The target was the PRC barrel domain of ribosome maturation factor RimM from Staphylococcus aureus.

Target sequence: ENEFYYSDIIGCTVFDDQETPIGRVINIFETGANDVWVIKGSKEYLIPYIADVVKEVDVENKKIIITPMEGL

Starting nanobody (VHH), numbered sequentially along the chain: ELQLVESGGGLVQAGGSLTVSCAASGFTLSNYIMGWSRQAPGKERELVAGIYYPDITRYADTVKGRFTISRDNAKNTLYLQMNSLKPEDTAMYYCARGRGYVWDTLDGYGYWGQGTQVTVSG

This is the structural model for those sequences.
Amino acid sequence: ENEFYYSDIIGCTVFDDQETPIGRVINIFETGANDVWVIKGSKEYLIPYIADVVKEVDVENKKIIITPMEGL
Amino acid sequence: ELQLVESGGGLVQAGGSLTVSCAASGFTLSNYIMGWSRQAPGKERELVAGIYYPDITRYADTVKGRFTISRDNAKNTLYLQMNSLKPEDTAMYYCARGRGYVWDTLDGYGYWGQGTQVTVSG
């Protein structure tokens, strides 16, 4: 897991672990602990940037993979 | 056992203020997206406000600038401060815990409380 510029993350397409696109990152809230990414698709998601949730970040391909939670 | 218990509703005059509370048990409130919804007589339930760690908040356009969602982690309690109340704010107010990461749709929430009635006259 690497440190990334916000400009590298904004606009990335976000997928669940079944390769289903759920939206794009439209905003990031900087916190004192974990940043929170706002992802907009048909719904709006608040994703904490932690290893249990964000599994892959590929800034060159503008692709992010997250772990689904029960009840997504 | 997971419980959400709303309280603090009542009758208030238009232009007045009221705070409703939601006491959570069986889980740590600050680990989840939390929200308030309301249902007026004869209308569908609508989301009013949401909050997530540390204090990321969202409001429906109809209440933005008038309502403030907050929480007290030590008391495991969620609040909705309602100012400049209007008759159209009359509704049963419900709190809920998010099911996952979605905060802008009703089906993103579960574990609703029984509700607390807010009635705005005038």

All structures and effects on binding were predicted computationally, and none was measured.

## Variant 1: D104N

Relative to the starting sequence, D104N in CDR3 was predicted to bind about equally well. Binder D104 had formed a salt bridge with target K40 and a hydrogen bond to the backbone of target E44, but lay near E44's negative charge. A neutral amide would remove both attraction and repulsion, which may have cancelled, although the variant had no reliable pose to confirm this. The starting sequence remained the parent sequence.

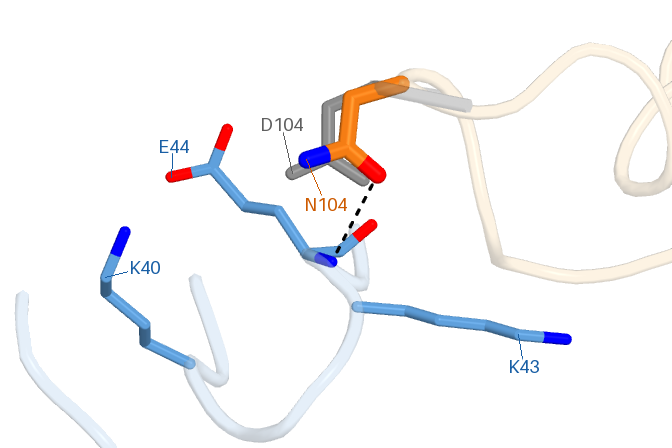
D104N, with the old side chain in gray, the new one in orange, and target K40, K43 and E44 in blue. The close-ups each come from a single predicted structure, whose polar contacts are dashed; the text counts only contacts that most of the models share.

## Variant 2: I33L, V102M, D104N, T105G

Computed binding placed I33L in CDR1, combined with V102M, D104N and T105G in CDR3, slightly above the parent sequence. Binder M102, like the shorter valine, lay against target K43 and Y45. Binder N104 kept the hydrogen bond to the target E44 backbone and packed against K43 and E44, without the former salt bridge or repulsion. Binder L33 only grazed target L46, where isoleucine had packed, and position 105 stayed peripheral. Target L46 also gained contact with binder I56 and R58 and lost it with W103. No single replacement could be credited, and all four were carried forward.

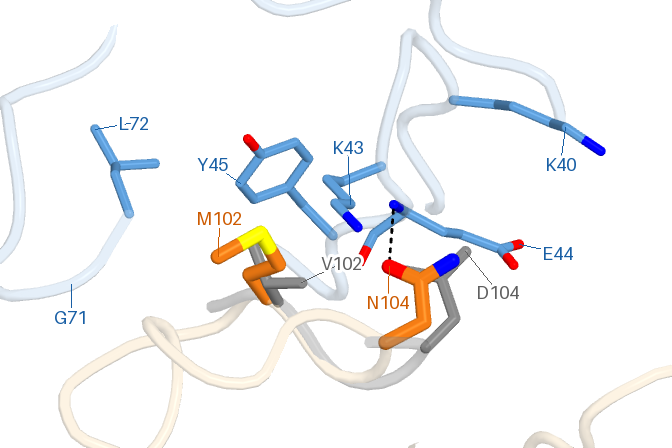
V102M and D104N with target K40, K43, E44 and Y45.

## Variant 3: M102V, N104D

With the reversions M102V and N104D, the complex was predicted to be less tight than that of the parent sequence. Both parent residues had contacted the target's K43–Y45 stretch, and the variant could not be placed reliably. Methionine's reach, asparagine's neutrality or both probably suited this stretch. The parent sequence was retained.

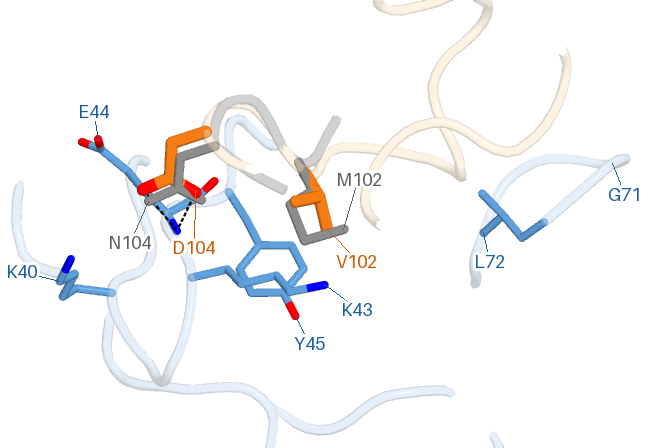
M102V and N104D with target K40, K43, E44 and Y45.

## Variant 4: Y101I

Compared with the parent sequence, Y101I in CDR3 was expected to bind far worse and was discarded. Binder Y101 had made a backbone hydrogen bond with target L46 and packed against L46, I47, P48, V53 and M69. No dependable pose emerged, but the smaller, β-branched isoleucine presumably could not cover this hydrophobic patch as the aromatic ring had.

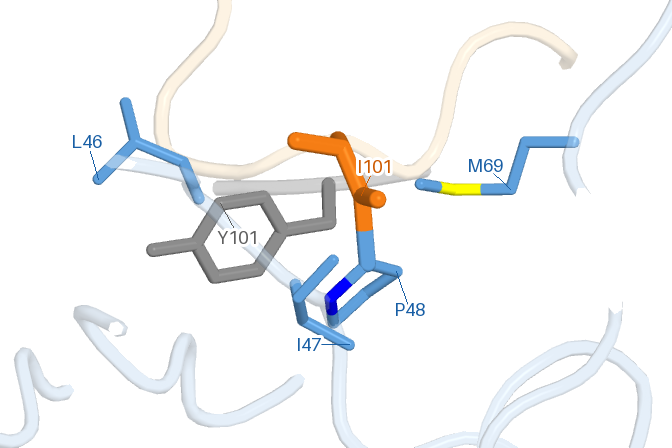
Y101I with target L46, I47, P48 and M69, the old binder superimposed on the new pose.

## Variant 5: R99H, M102V

Modelling put the CDR3 pair R99H and M102V below the parent sequence. Binder R99 had rested against target E70 and G71, and binder M102 against target K43 and Y45. Shorter side chains may have reached these surfaces less well, but the pose was uncertain and the two effects were not separated. Neither replacement was kept.

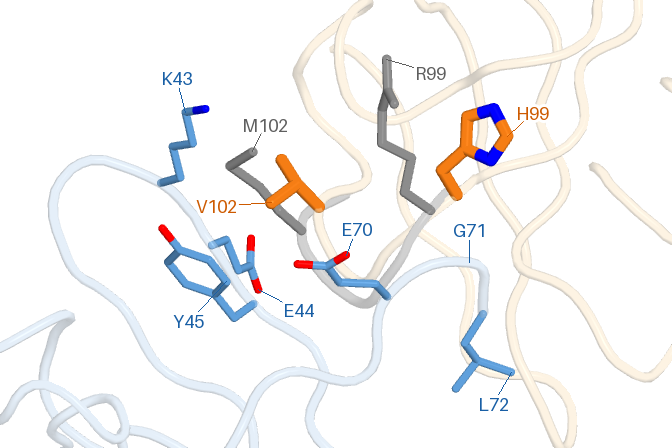
R99H and M102V with target K43, Y45, E70 and G71.

## Variant 6: R99K, W103S

The complex carrying R99K and W103S in CDR3 was predicted to be much weaker than that of the parent sequence. Binder W103 had packed against target E44 and hydrogen-bonded to it, including backbone to backbone. Serine could in principle preserve the backbone bond but offers little packing surface. Lysine at binder position 99 kept the charge, yet may also have contributed. The variant lacked a reliable pose and was dropped.

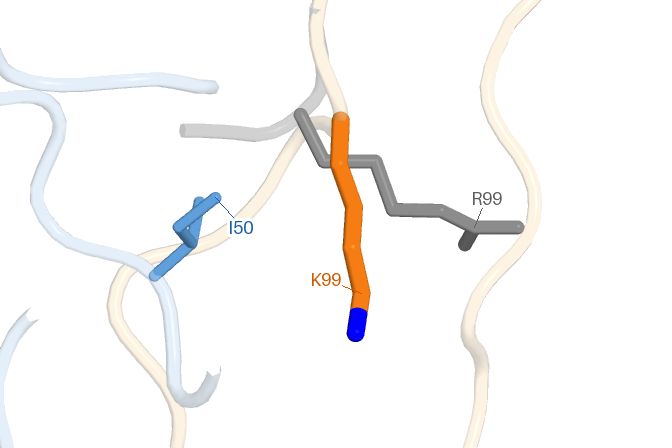
R99K with target I50, the old binder overlaid on the new pose.

## Variant 7: Y53L, P54G

Relative to the parent sequence, Y53L with P54G in CDR2 was predicted to bind far better. Binder Y53 had only brushed target T31, A33 and V36, and leucine remained marginal. Glycine gave up most of proline's contact with target T31. Nearby, binder Y52 gained packing against target P48, while binder I56 and R58 lost contact with target L46 and F29, respectively. These shifts did not readily explain so large a gain, though replacing rigid proline with flexible glycine may have let the loop settle. Both replacements entered the parent sequence.

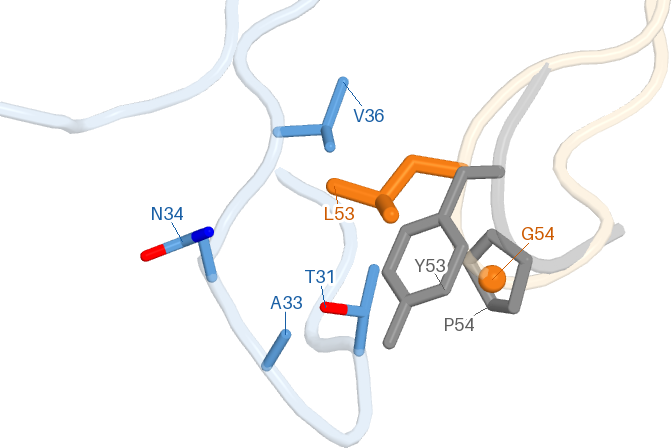
Y53L and P54G with target T31, A33, N34 and V36.

## Variant 8: N31S

The prediction for N31S in CDR1 was roughly level with that for the parent sequence. Neither side chain touched the target consistently. Contacts shifted elsewhere without evident net benefit: binder R99, for example, gained a salt bridge with target E70, while binder Y52 lost target P48. The replacement was not adopted.

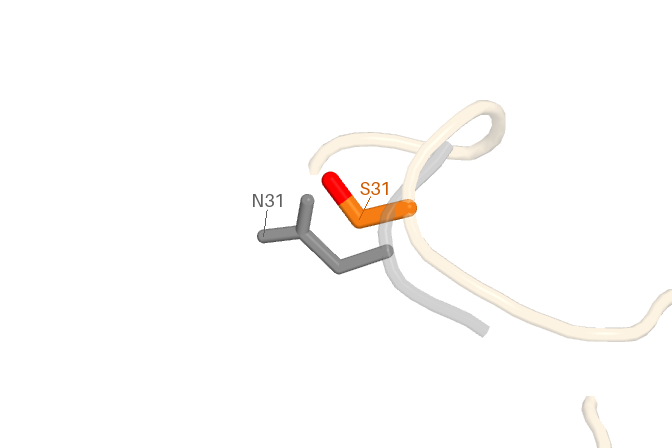
N31S, with no target residue near enough to be drawn.

## Variant 9: L53R, M102V

With L53R in CDR2 and M102V in CDR3, the modelled complex was far less tight than that of the parent sequence. Binder L53 had lightly touched target T31 and V36, where a long, charged arginine may fit poorly. Valine again removed methionine's reach toward target K43 and Y45. With no trustworthy pose and two changes, the cause remained open. The parent sequence stood.

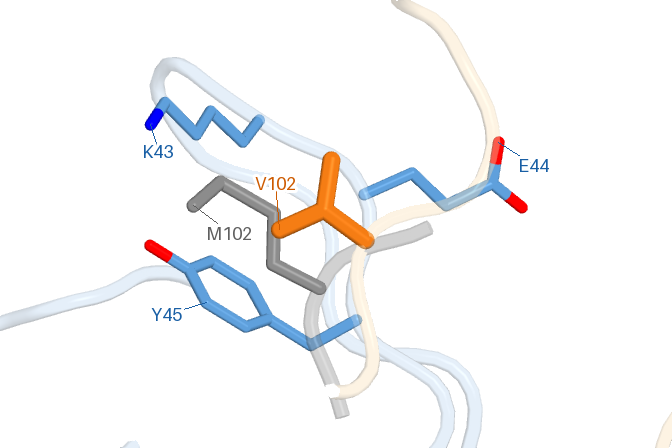
M102V with target K43, E44 and Y45.

## Variant 10: G54N, I56W, N104Y, Y111I

Against the parent sequence, G54N and I56W in CDR2 with N104Y and Y111I in CDR3 were expected to bind far worse. Binder I56 had packed against target F29 and V36, and binder N104 against target K43 and E44, so large rings may have crowded both sites. Binder G54 had made little contact and Y111 none consistently. The variant's placement was uncertain, and it was set aside.

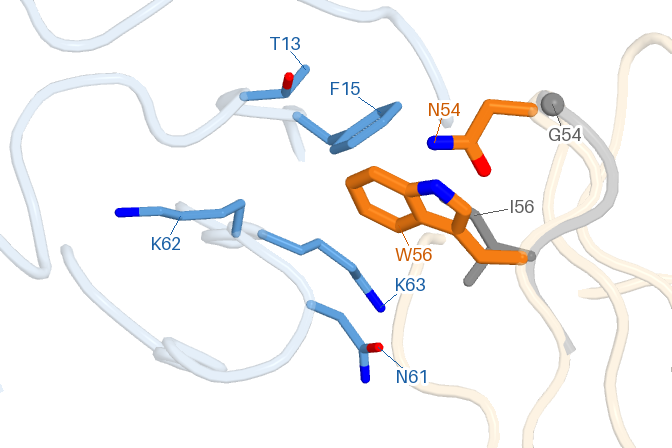
I56W and G54N with target T13, F15 and N61–K63, the old binder superimposed on the new pose.

## Variant 11: L33Q, Y101E, M102K, N104K

Computation placed L33Q, Y101E, M102K and N104K together far below the parent sequence. No pose was well defined. In the parent arrangement, glutamate would have faced the hydrophobic patch covered by binder Y101, and both lysines would have approached the like charge of target K43. Binder L33 had only skimmed target L46. None was carried forward.

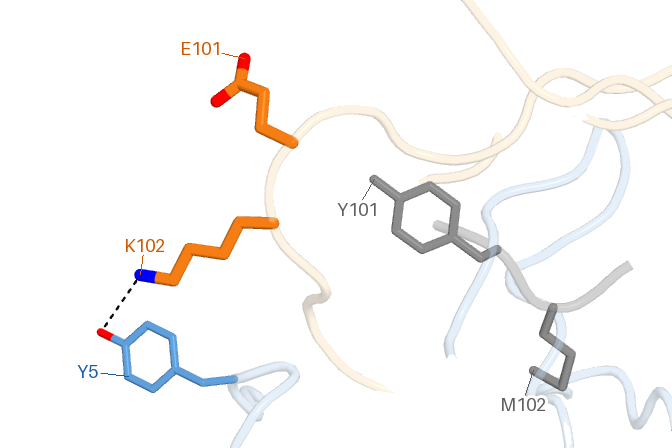
Y101E and M102K with target Y5, the old binder overlaid on the new pose.

## Variant 12: G98A

The G98A complex was predicted to be tighter than that of the parent sequence. Neither residue at this CDR3 position made steady contact with the target, so contacts did not explain the result. Alanine restricts the backbone more than glycine and may have steadied the loop. G98A joined the parent sequence.

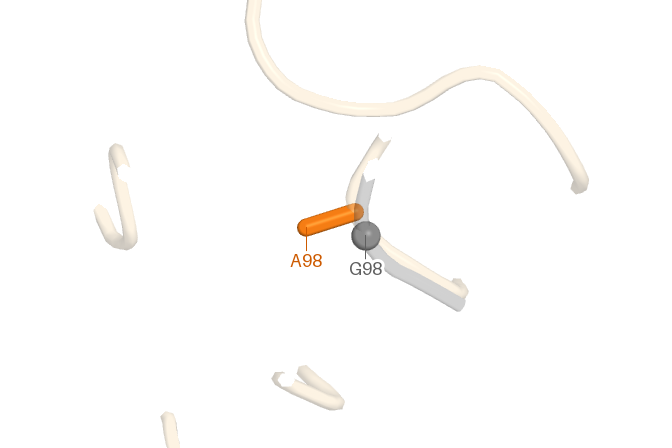
G98A, with no target residue close enough to be shown.

## Variant 13: Y101D, M102H

Relative to the parent sequence, Y101D with M102H was predicted to bind far worse and was not retained. Binder Y101 had covered target I47, P48, V53, M69 and L72, while binder M102 lay against target K43 and Y45. The new pose was unreliable, but burying a small carboxylate among nonpolar residues would probably be costly. Histidine's contribution was not isolated.

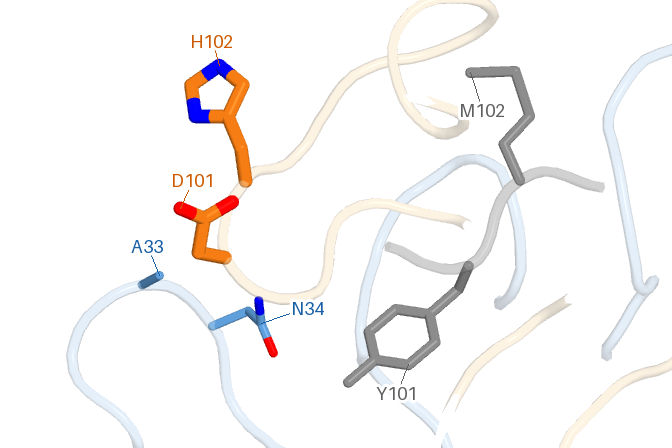
Y101D and M102H with target A33 and N34, the old binder superimposed on the new pose.

## Variant 14: Y52I

Modelled binding of Y52I in CDR2 fell below that of the parent sequence. Binder Y52 had spanned target V36, L46 and P48, whereas isoleucine reached only L46. Binder I56 also lost target V36. New packing by binder R58 on target F29 and V38, and by binder W103 on target L46, apparently did not compensate. Tyrosine was retained.

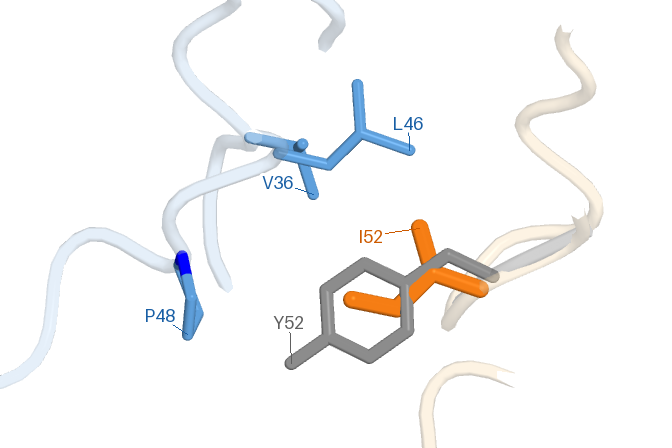
Y52I with target V36, L46 and P48.

## Final design and target preferences

The best design was variant 12, carrying I33L, Y53L, P54G, G98A, V102M, D104N and T105G. It was predicted to bind far better than the starting nanobody, with moderate confidence in the modelled interface.

Final sequence: ELQLVESGGGLVQAGGSLTVSCAASGFTLSNYLMGWSRQAPGKERELVAGIYLGDITRYADTVKGRFTISRDNAKNTLYLQMNSLKPEDTAMYYCARARGYMWNGLDGYGYWGQGTQVTVSG

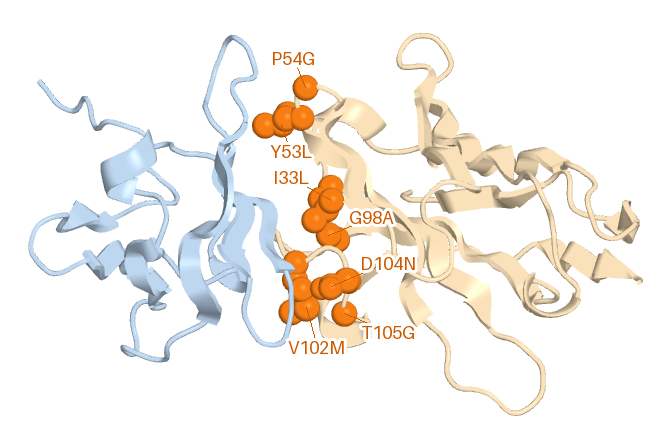
The final complex, with the target in pale blue, the binder in pale orange and side chains that differ from the start as orange spheres.

The predictions favored a CDR3 that paired its backbone with the target's E44–L46 strand through binder Y101 and W103. Large aromatic side chains suited binder position 101, on the hydrophobic patch around target I47 and M69, and position 52, across target V36, L46 and P48. Combined replacements also pointed to tryptophan at binder position 103, methionine at 102 and neutral asparagine at 104, along target K43–Y45. Binder I56 supplied aliphatic packing on target F29 and V36, and binder R58, never varied, a salt bridge to target E44. Outside these main contacts, the predictions favored binder L53 with G54, and A98.

They disfavored exchanging binder Y52 or Y101 for isoleucine. Less certainly, because the changes came in groups, they disfavored charge at binder positions 53 and 101, lysines near target K43, smaller side chains at binder 102 and 103, and bulky rings at 56 and 104.